User: The target is the S-adenosylmethionine decarboxylase proenzyme of a Candidatus Aenigmatarchaeota archaeon: MGKLRNIQIIAEFYGCDPGLISRSDTVKKIINRAIRKSKLTKIRSHYHQFRPSGVTGVVLLAESHITMHSWPEYNYLALDLFSCGDKKKAKIAIEQLTKDFKPLRLKKQIVIRGL

The starting design is a 66-residue minibinder: SAARAFRRGQRALFDLEDGKLSAEEAVRRAKQALREAGDEKKKDFEHEVFPGFPRFAEFERLYRAS

Here is the predicted structure of the unmutated complex.
Amino acid sequence: MGKLRNIQIIAEFYGCDPGLISRSDTVKKIINRAIRKSKLTKIRSHYHQFRPSGVTGVVLLAESHITMHSWPEYNYLALDLFSCGDKKKAKIAIEQLTKDFKPLRLKKQIVIRGL
Amino acid sequence: SAARAFRRGQRALFDLEDGKLSAEEAVRRAKQALREAGDEKKKDFEHEVFPGFPRFAEFERLYRAS
């Protein structure tokens, strides 16, 4: 393995209840909970509310970032978690997001980045 | 709601993928769910689900034939 390892988790949340992914305040609460449970450190976030529903969010973390887009009309949420550090924290965050978004199916791809 | 009916169609596909349903039963359930979801959702389902899912080829064939 190289000396610098980052991971990027590309996650597809299929079959989410639309009520969990429609509104920015709901999505923000869920993502903040995952950040807290995984002990990731949030610096700043911004969430955009689409009309009539749907959210784009970006979260700057001390060592990484989270981005997401939701399409409640298709029960779908796309999420990207880039982590420069502890792979265990990234795994815990994805596990908590899965518990809270309650998708019928999670598909994820883990990409190793770095030297 | 239309979104919740669409979700039931997604469930039929995932149950097929998990081996819980035959392709014929999955098609039947998906068509019922999409009738409840409406024409717009039916069109979107057909465009979003079929092209990128090779293991669903039998589902797609039966869906289009019925």

Where do they meet?

Advisor: The binder's first helix lies along target residues Y14 to P18, N75, L104 and R105, while its third helix reaches the loop bearing E73 and Y74. All structures and binding effects here are predictions from computer-generated interfaces, with nothing measured. Each variant is compared with the parent, the best design so far.

User: What does Q10→N + E17→Y + D44→K do to the binder?

Advisor: Q10 hydrogen-bonds to the backbone of target Y74, D44 bonds to the same tyrosine, and E17 forms a salt bridge with target R105. The variant underperforms in silico and has no reliable pose. All three polar links are at risk, so no single replacement can be blamed.

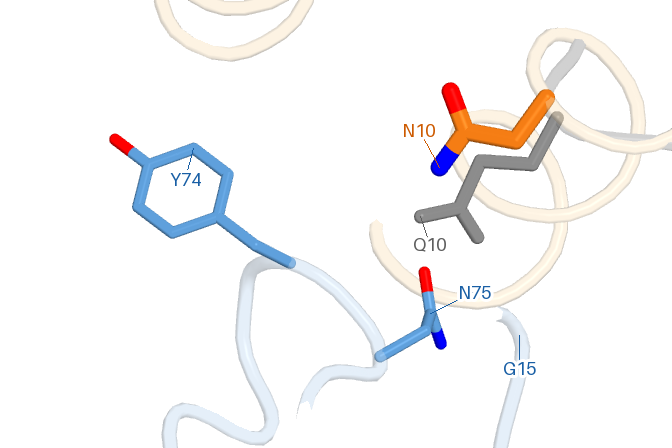
Q10→N near target G15, Y74 and N75, overlaid on the parent's pose, with the old side chain gray, the new one orange and target residues blue. Only one of the repeated predictions is pictured each time, with dashes for its possible hydrogen bonds; the description keeps to bonds found in a majority of the models.

User: And R7→V?

Advisor: R7 hydrogen-bonds to the backbone of target G15 and rests against C16, D17, N75 and L104. Valine is expected to hurt, and the binder's placement becomes uncertain. It probably lacks both the reach and the hydrogen-bond donors this spot needs.

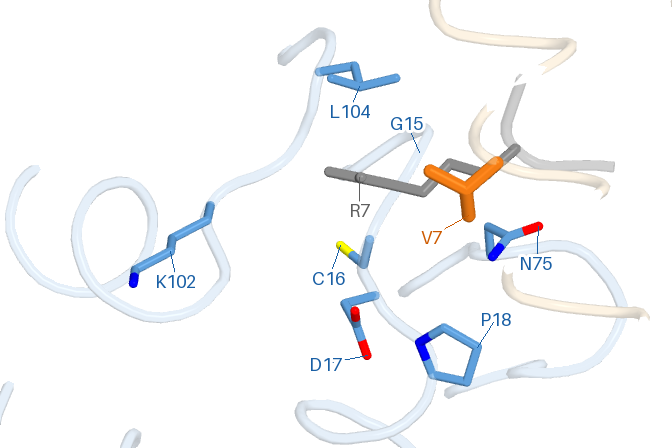
R7→V beside target G15, C16, D17, N75 and L104.

User: How about R7→K + Q10→D + F53→K?

Advisor: R7 and Q10 bond to the target's backbone, while F53, in a binder loop, has no lasting contact. This combination underperforms in silico, with no dependable pose. Keeping a positive charge at position 7 does not suffice here, though the other replacements cloud the lesson.

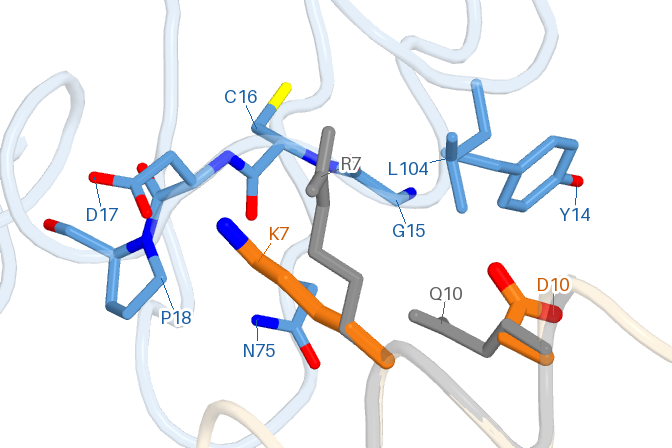
R7→K + Q10→D on the parent's pose, near target G15, D17 and N75.

User: What happens with A3→R + F14→V + K41→W?

Advisor: A3 touches target P18, F14 lies against target Y14, L104 and R105, and K41 meets target E73. Together the replacements are expected to hurt, and no clear binding mode emerges. Crowding near P18 or lost aromatic packing could each contribute.

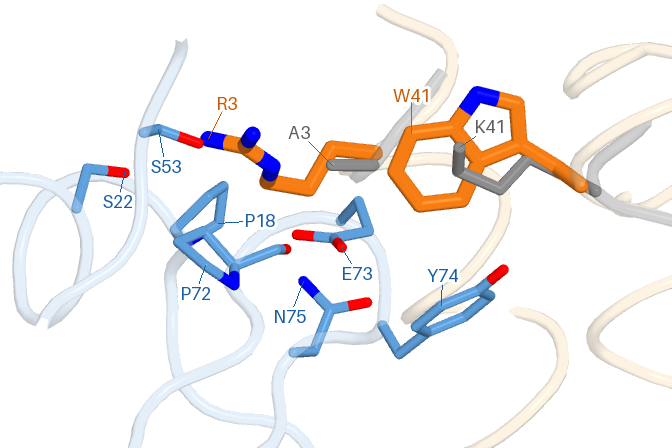
A3→R + K41→W on the parent's pose, near target P18, E73 and Y74.

User: What about K41→Y?

Advisor: K41 leans on target E73 without a salt bridge. Tyrosine outperforms it in silico, so this variant becomes the parent. Y41 hydrogen-bonds to the E73 backbone, and binder Q10 gains a bond to target N75. These links may steady the binder against the loop.

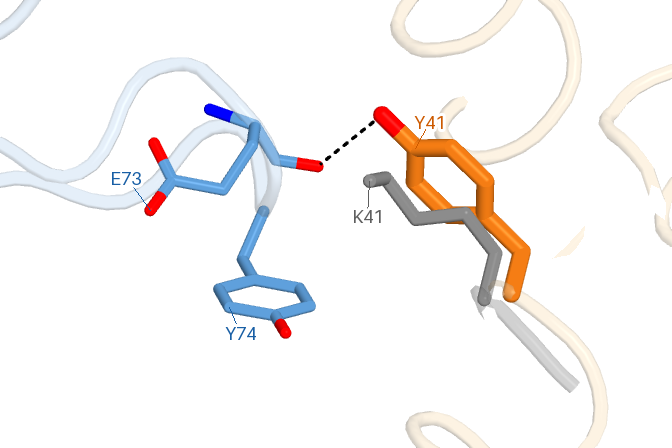
K41→Y beside target E73 and Y74.

User: And A3→L + F14→Y + D44→E?

Advisor: A3 sits against target P18, F14 covers the patch around target L104, and D44 bonds to target Y74. The set is expected to hurt badly and yields no trustworthy pose. Every side chain grows, which may strain a close fit.

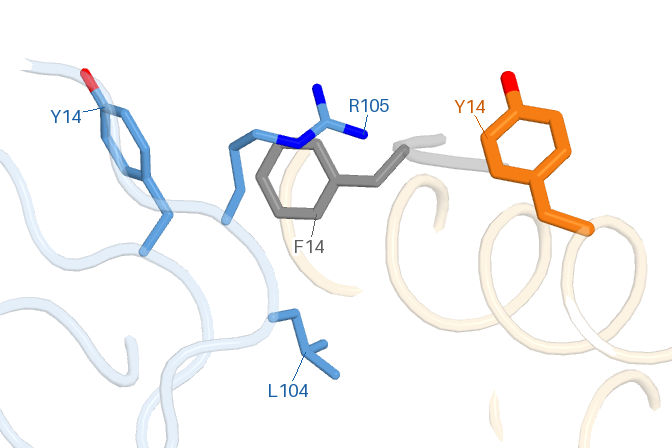
Binder F14→Y on the parent's pose, near target Y14, L104 and R105.

User: What does Q10→W do?

Advisor: Q10 bonds to target N75 and the Y74 backbone. The variant comes out about level in silico, so the parent stays. W10 keeps the backbone bond and packs against target Y14, G15 and N75, but its N75 bond is absent and binder D44 loses packing with Y74. Gains and losses may cancel.

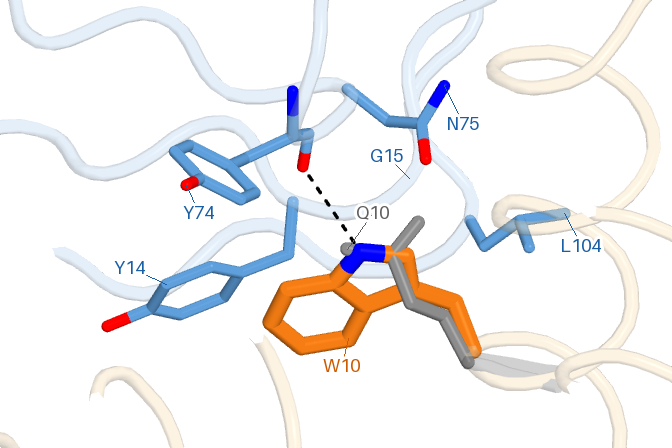
Q10→W among target Y14, G15, Y74 and N75.

User: How does R7→Y fare?

Advisor: In this parent, R7 bonds to the backbones of target G15 and K102. Tyrosine underperforms by a wide margin in silico, leaving the pose unresolved. Taken with valine, this suggests a need for arginine's flexible reach and multiple donors, which bulk cannot replace.

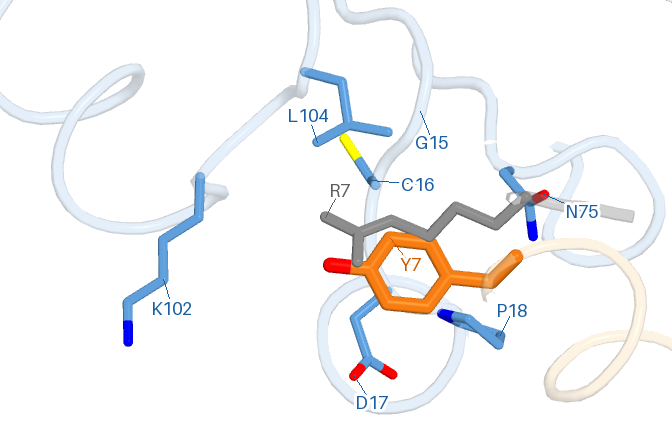
R7→Y near target G15, D17, K102 and L104.

User: What about A2→S + Q10→W + Y41→R?

Advisor: A2 has no steady contact, Q10 bonds to target Y74 and N75, and Y41 bonds to the E73 backbone. The combination is expected to help, and all three replacements carry forward. W10 again lies against target Y14, G15 and N75, and binder F53 now reaches target Y14. S2 makes no steady contact, and R41 only grazes E73 and Y74. Since tryptophan alone was neutral, the gain cannot be assigned to it.

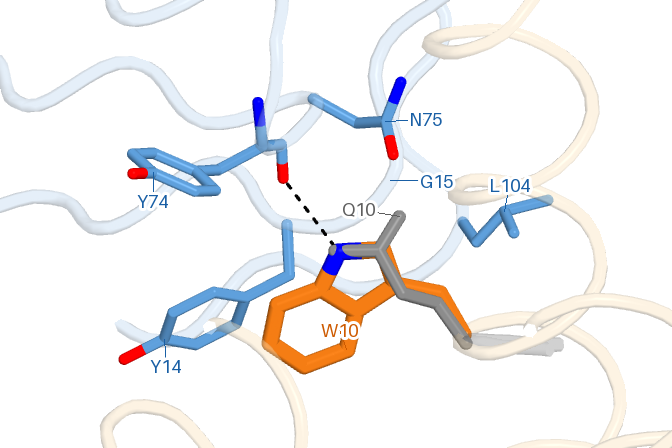
Q10→W in this variant, with target Y14, G15, Y74 and N75.

User: And F53→D?

Advisor: F53 now rests against target Y14. Aspartate underperforms in silico and makes no lasting contact. The lost packing might matter, or the negative charge may suit this loop poorly.

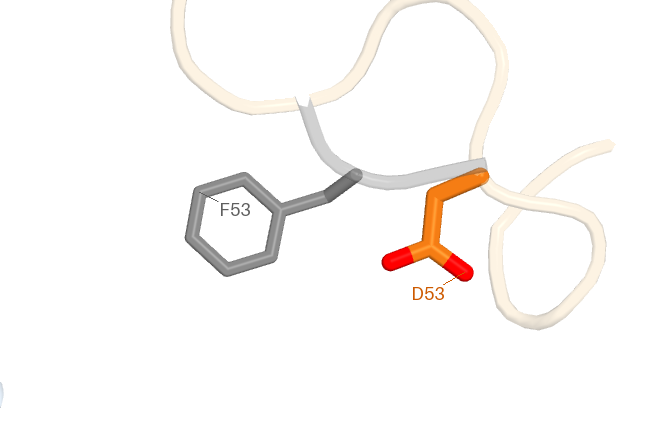
F53→D with the parent overlaid on the new pose and no target residue close enough to draw.

User: What does F14→Y do on its own?

Advisor: Binder F14 packs against target Y14, L104 and R105. Adding the hydroxyl is expected to hurt severely. The ring keeps L104 and R105 but loses target Y14, which suggests the patch accommodates a polar ring tip poorly.

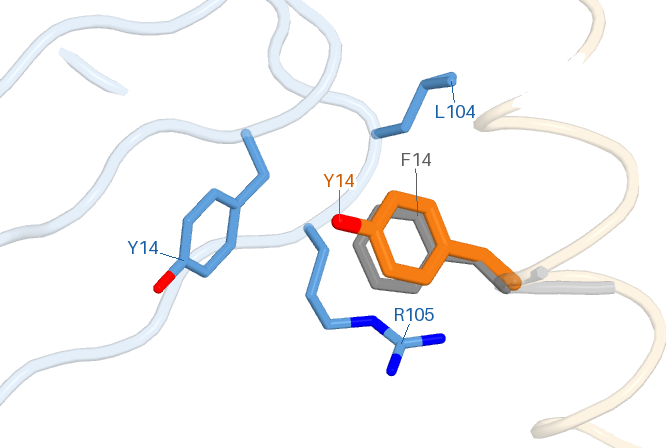
Binder F14→Y beside target Y14, L104 and R105.

User: How about F53→R?

Advisor: Again the starting point is F53 against target Y14. This variant outperforms the parent in silico and takes its place. R53 has no steady contact, but binder W10 gains a bond to target N75, R41 packs against E73, and F50 meets Y74. The benefit looks indirect, perhaps through loop shape or charge. Lost ring packing alone therefore seems insufficient to explain the aspartate result.

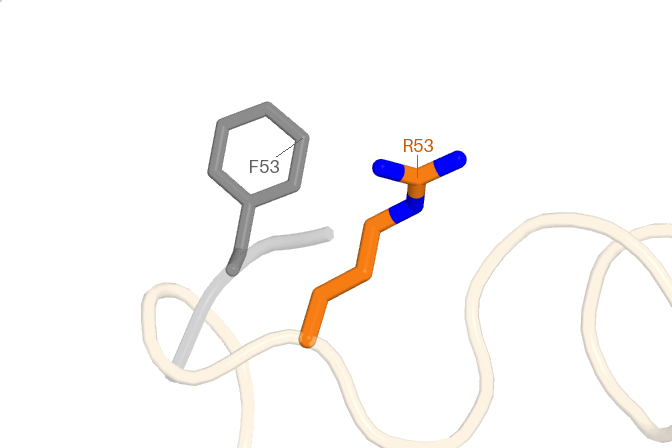
F53→R with the parent overlaid on the new pose and no target residue within drawing range.

User: What happens with H47→F?

Advisor: H47, in the third helix, has no steady target contact. Phenylalanine is expected to hurt greatly, although it makes none either. Binder R41 loses target E73 and Y74, and D44 loses its Y74 bond. New links from binder K42 to E73 and binder E17 to target K107 apparently do not compensate, and the helix may have shifted.

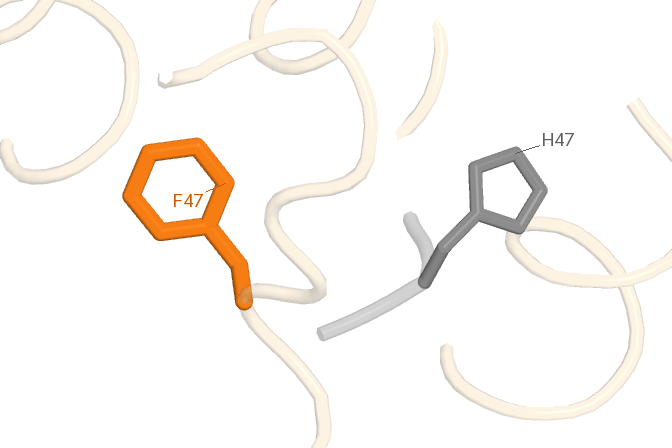
H47→F with the parent overlaid on the new pose and no target residue near enough to show.

User: And E48→A?

Advisor: E48 also lacks a persistent target contact. In silico, alanine underperforms heavily, and the binder has no settled pose. The contacts do not explain this, though E48 might support the binder's own structure.

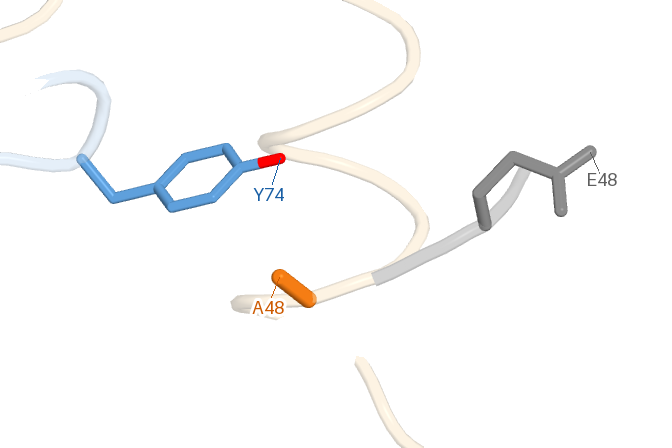
E48→A on the parent's pose, near target Y74.

User: What about P51→S?

Advisor: P51 sits in the binder's loop without steadily touching the target. Serine is expected to hurt a great deal. It adds no contact, while the W10 bond to target N75 disappears, as does the packing of F50 against target Y74 and R55 against target Y14. Proline's rigidity plausibly holds the loop in position.

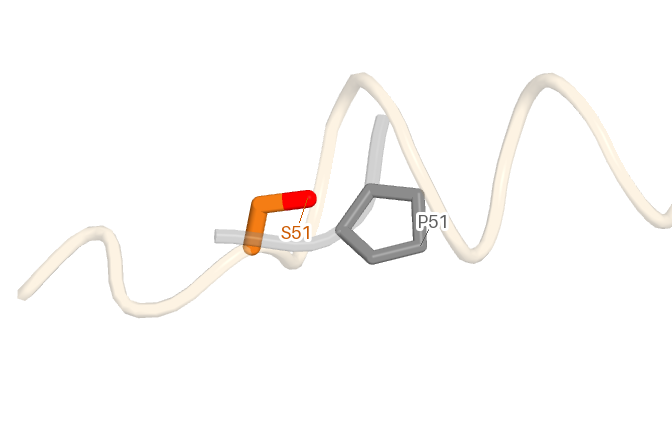
P51→S, with no target residue close enough to draw.

User: How does F14→R fare?

Advisor: F14 covers target Y14, L104 and the side chain of R105. Arginine underperforms sharply in silico, with no convincing pose. It would put a positive charge beside R105 and, like tyrosine, bring polarity to a patch that seems to prefer a nonpolar ring.

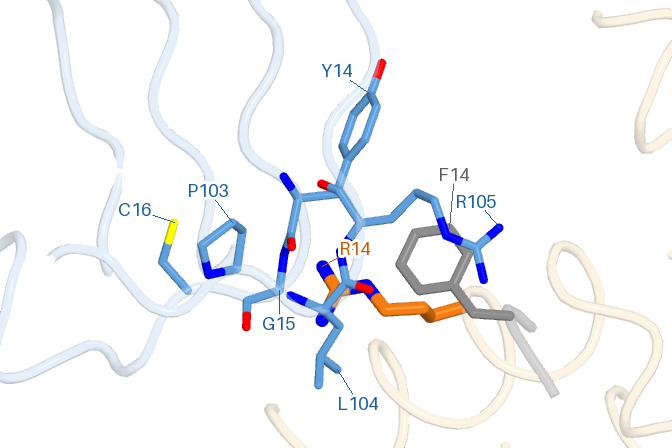
Binder F14→R on the parent's pose, near target Y14, L104 and R105.

User: And F6→Y + R11→D + F50→H?

Advisor: F6 and F50 both touch target Y74, and R11 lies along target L104. These replacements are expected to hurt considerably, and the pose is uncertain. More polar rings around Y74 or a shorter side chain at L104 could be responsible, but the effects cannot be separated.

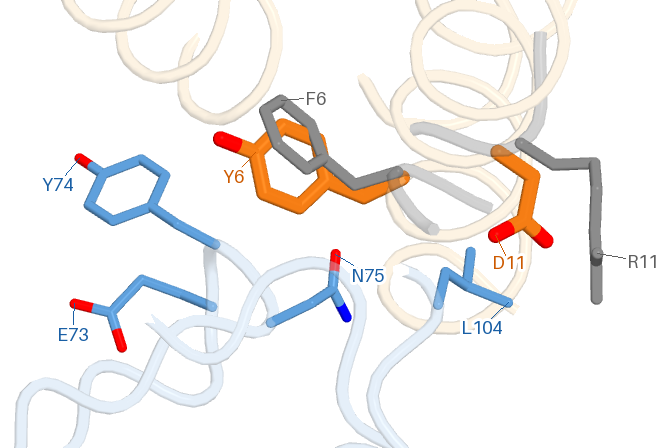
F6→Y + R11→D on the parent's pose, near target Y74 and L104.

User: What does D18→M do?

Advisor: Binder D18 forms a salt bridge with target R105. The variant underperforms markedly in silico and lacks a credible pose. Methionine cannot pair with that charge, and binder E17 alone is apparently not enough.

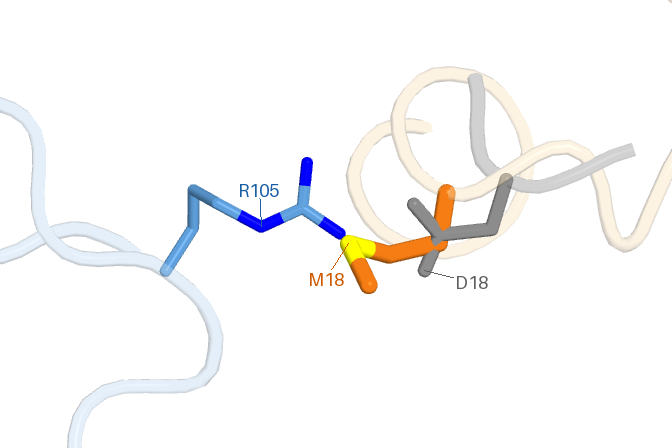
D18→M on the parent's pose, beside target R105.

User: How about A30→V?

Advisor: A30, in the second helix, has no steady target contact. Valine is expected to hurt. It makes no contact itself, but the same W10, F50 and R55 interactions vanish as with P51→S. Its branched side chain may disturb the binder's internal packing.

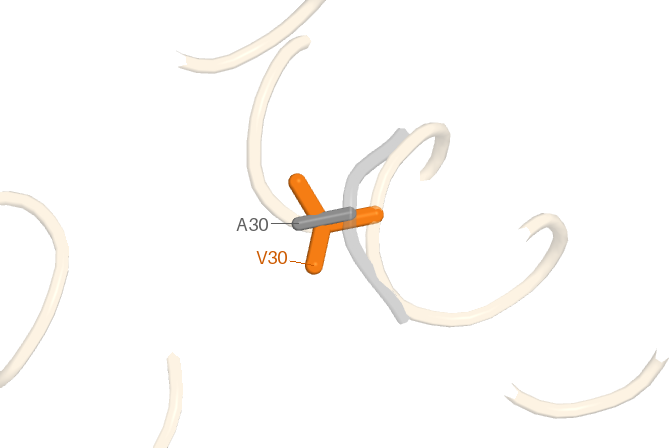
A30→V, with no target residue within drawing range.

User: Which design comes out best overall?

Advisor: The one carrying A2→S + Q10→W + K41→R + F53→R, which far outperforms the start in silico and has a confidently predicted interface: SSARAFRRGWRALFDLEDGKLSAEEAVRRAKQALREAGDERKKDFEHEVFPGRPRFAEFERLYRAS

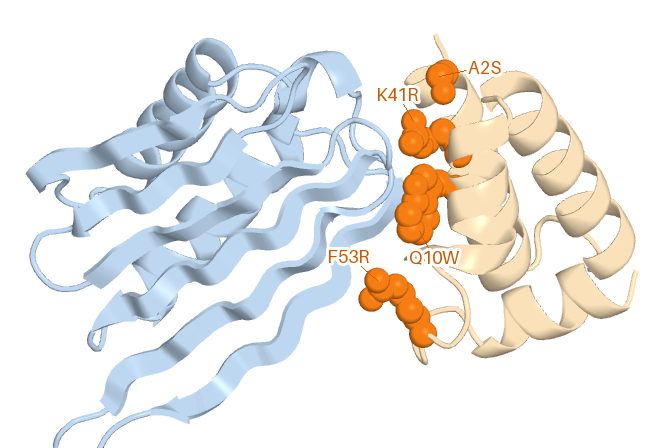
The final complex, with the target pale blue, the binder pale orange and side chains that differ from the start as orange spheres.

User: So what does this target want from a binder?

Advisor: The predictions favor a first helix with arginine at 7 to bond with the target's G15 and K102 backbones, phenylalanine at 14 against target Y14 and L104, and an acid at 18 to pair with target R105. Position 10 accepts glutamine or tryptophan, both donors to the target's Y74 backbone. In the best model, binder F6, R41, D44 and F50 surround that tyrosine, though their individual contributions are not isolated.

Away from direct contact, the predictions favor keeping binder A30, H47, E48 and P51, and placing arginine rather than aspartate at 53. They argue against valine or tyrosine at 7, polar groups at 14, removing the charge at 18, and assuming that a residue is free to change because it does not touch the target.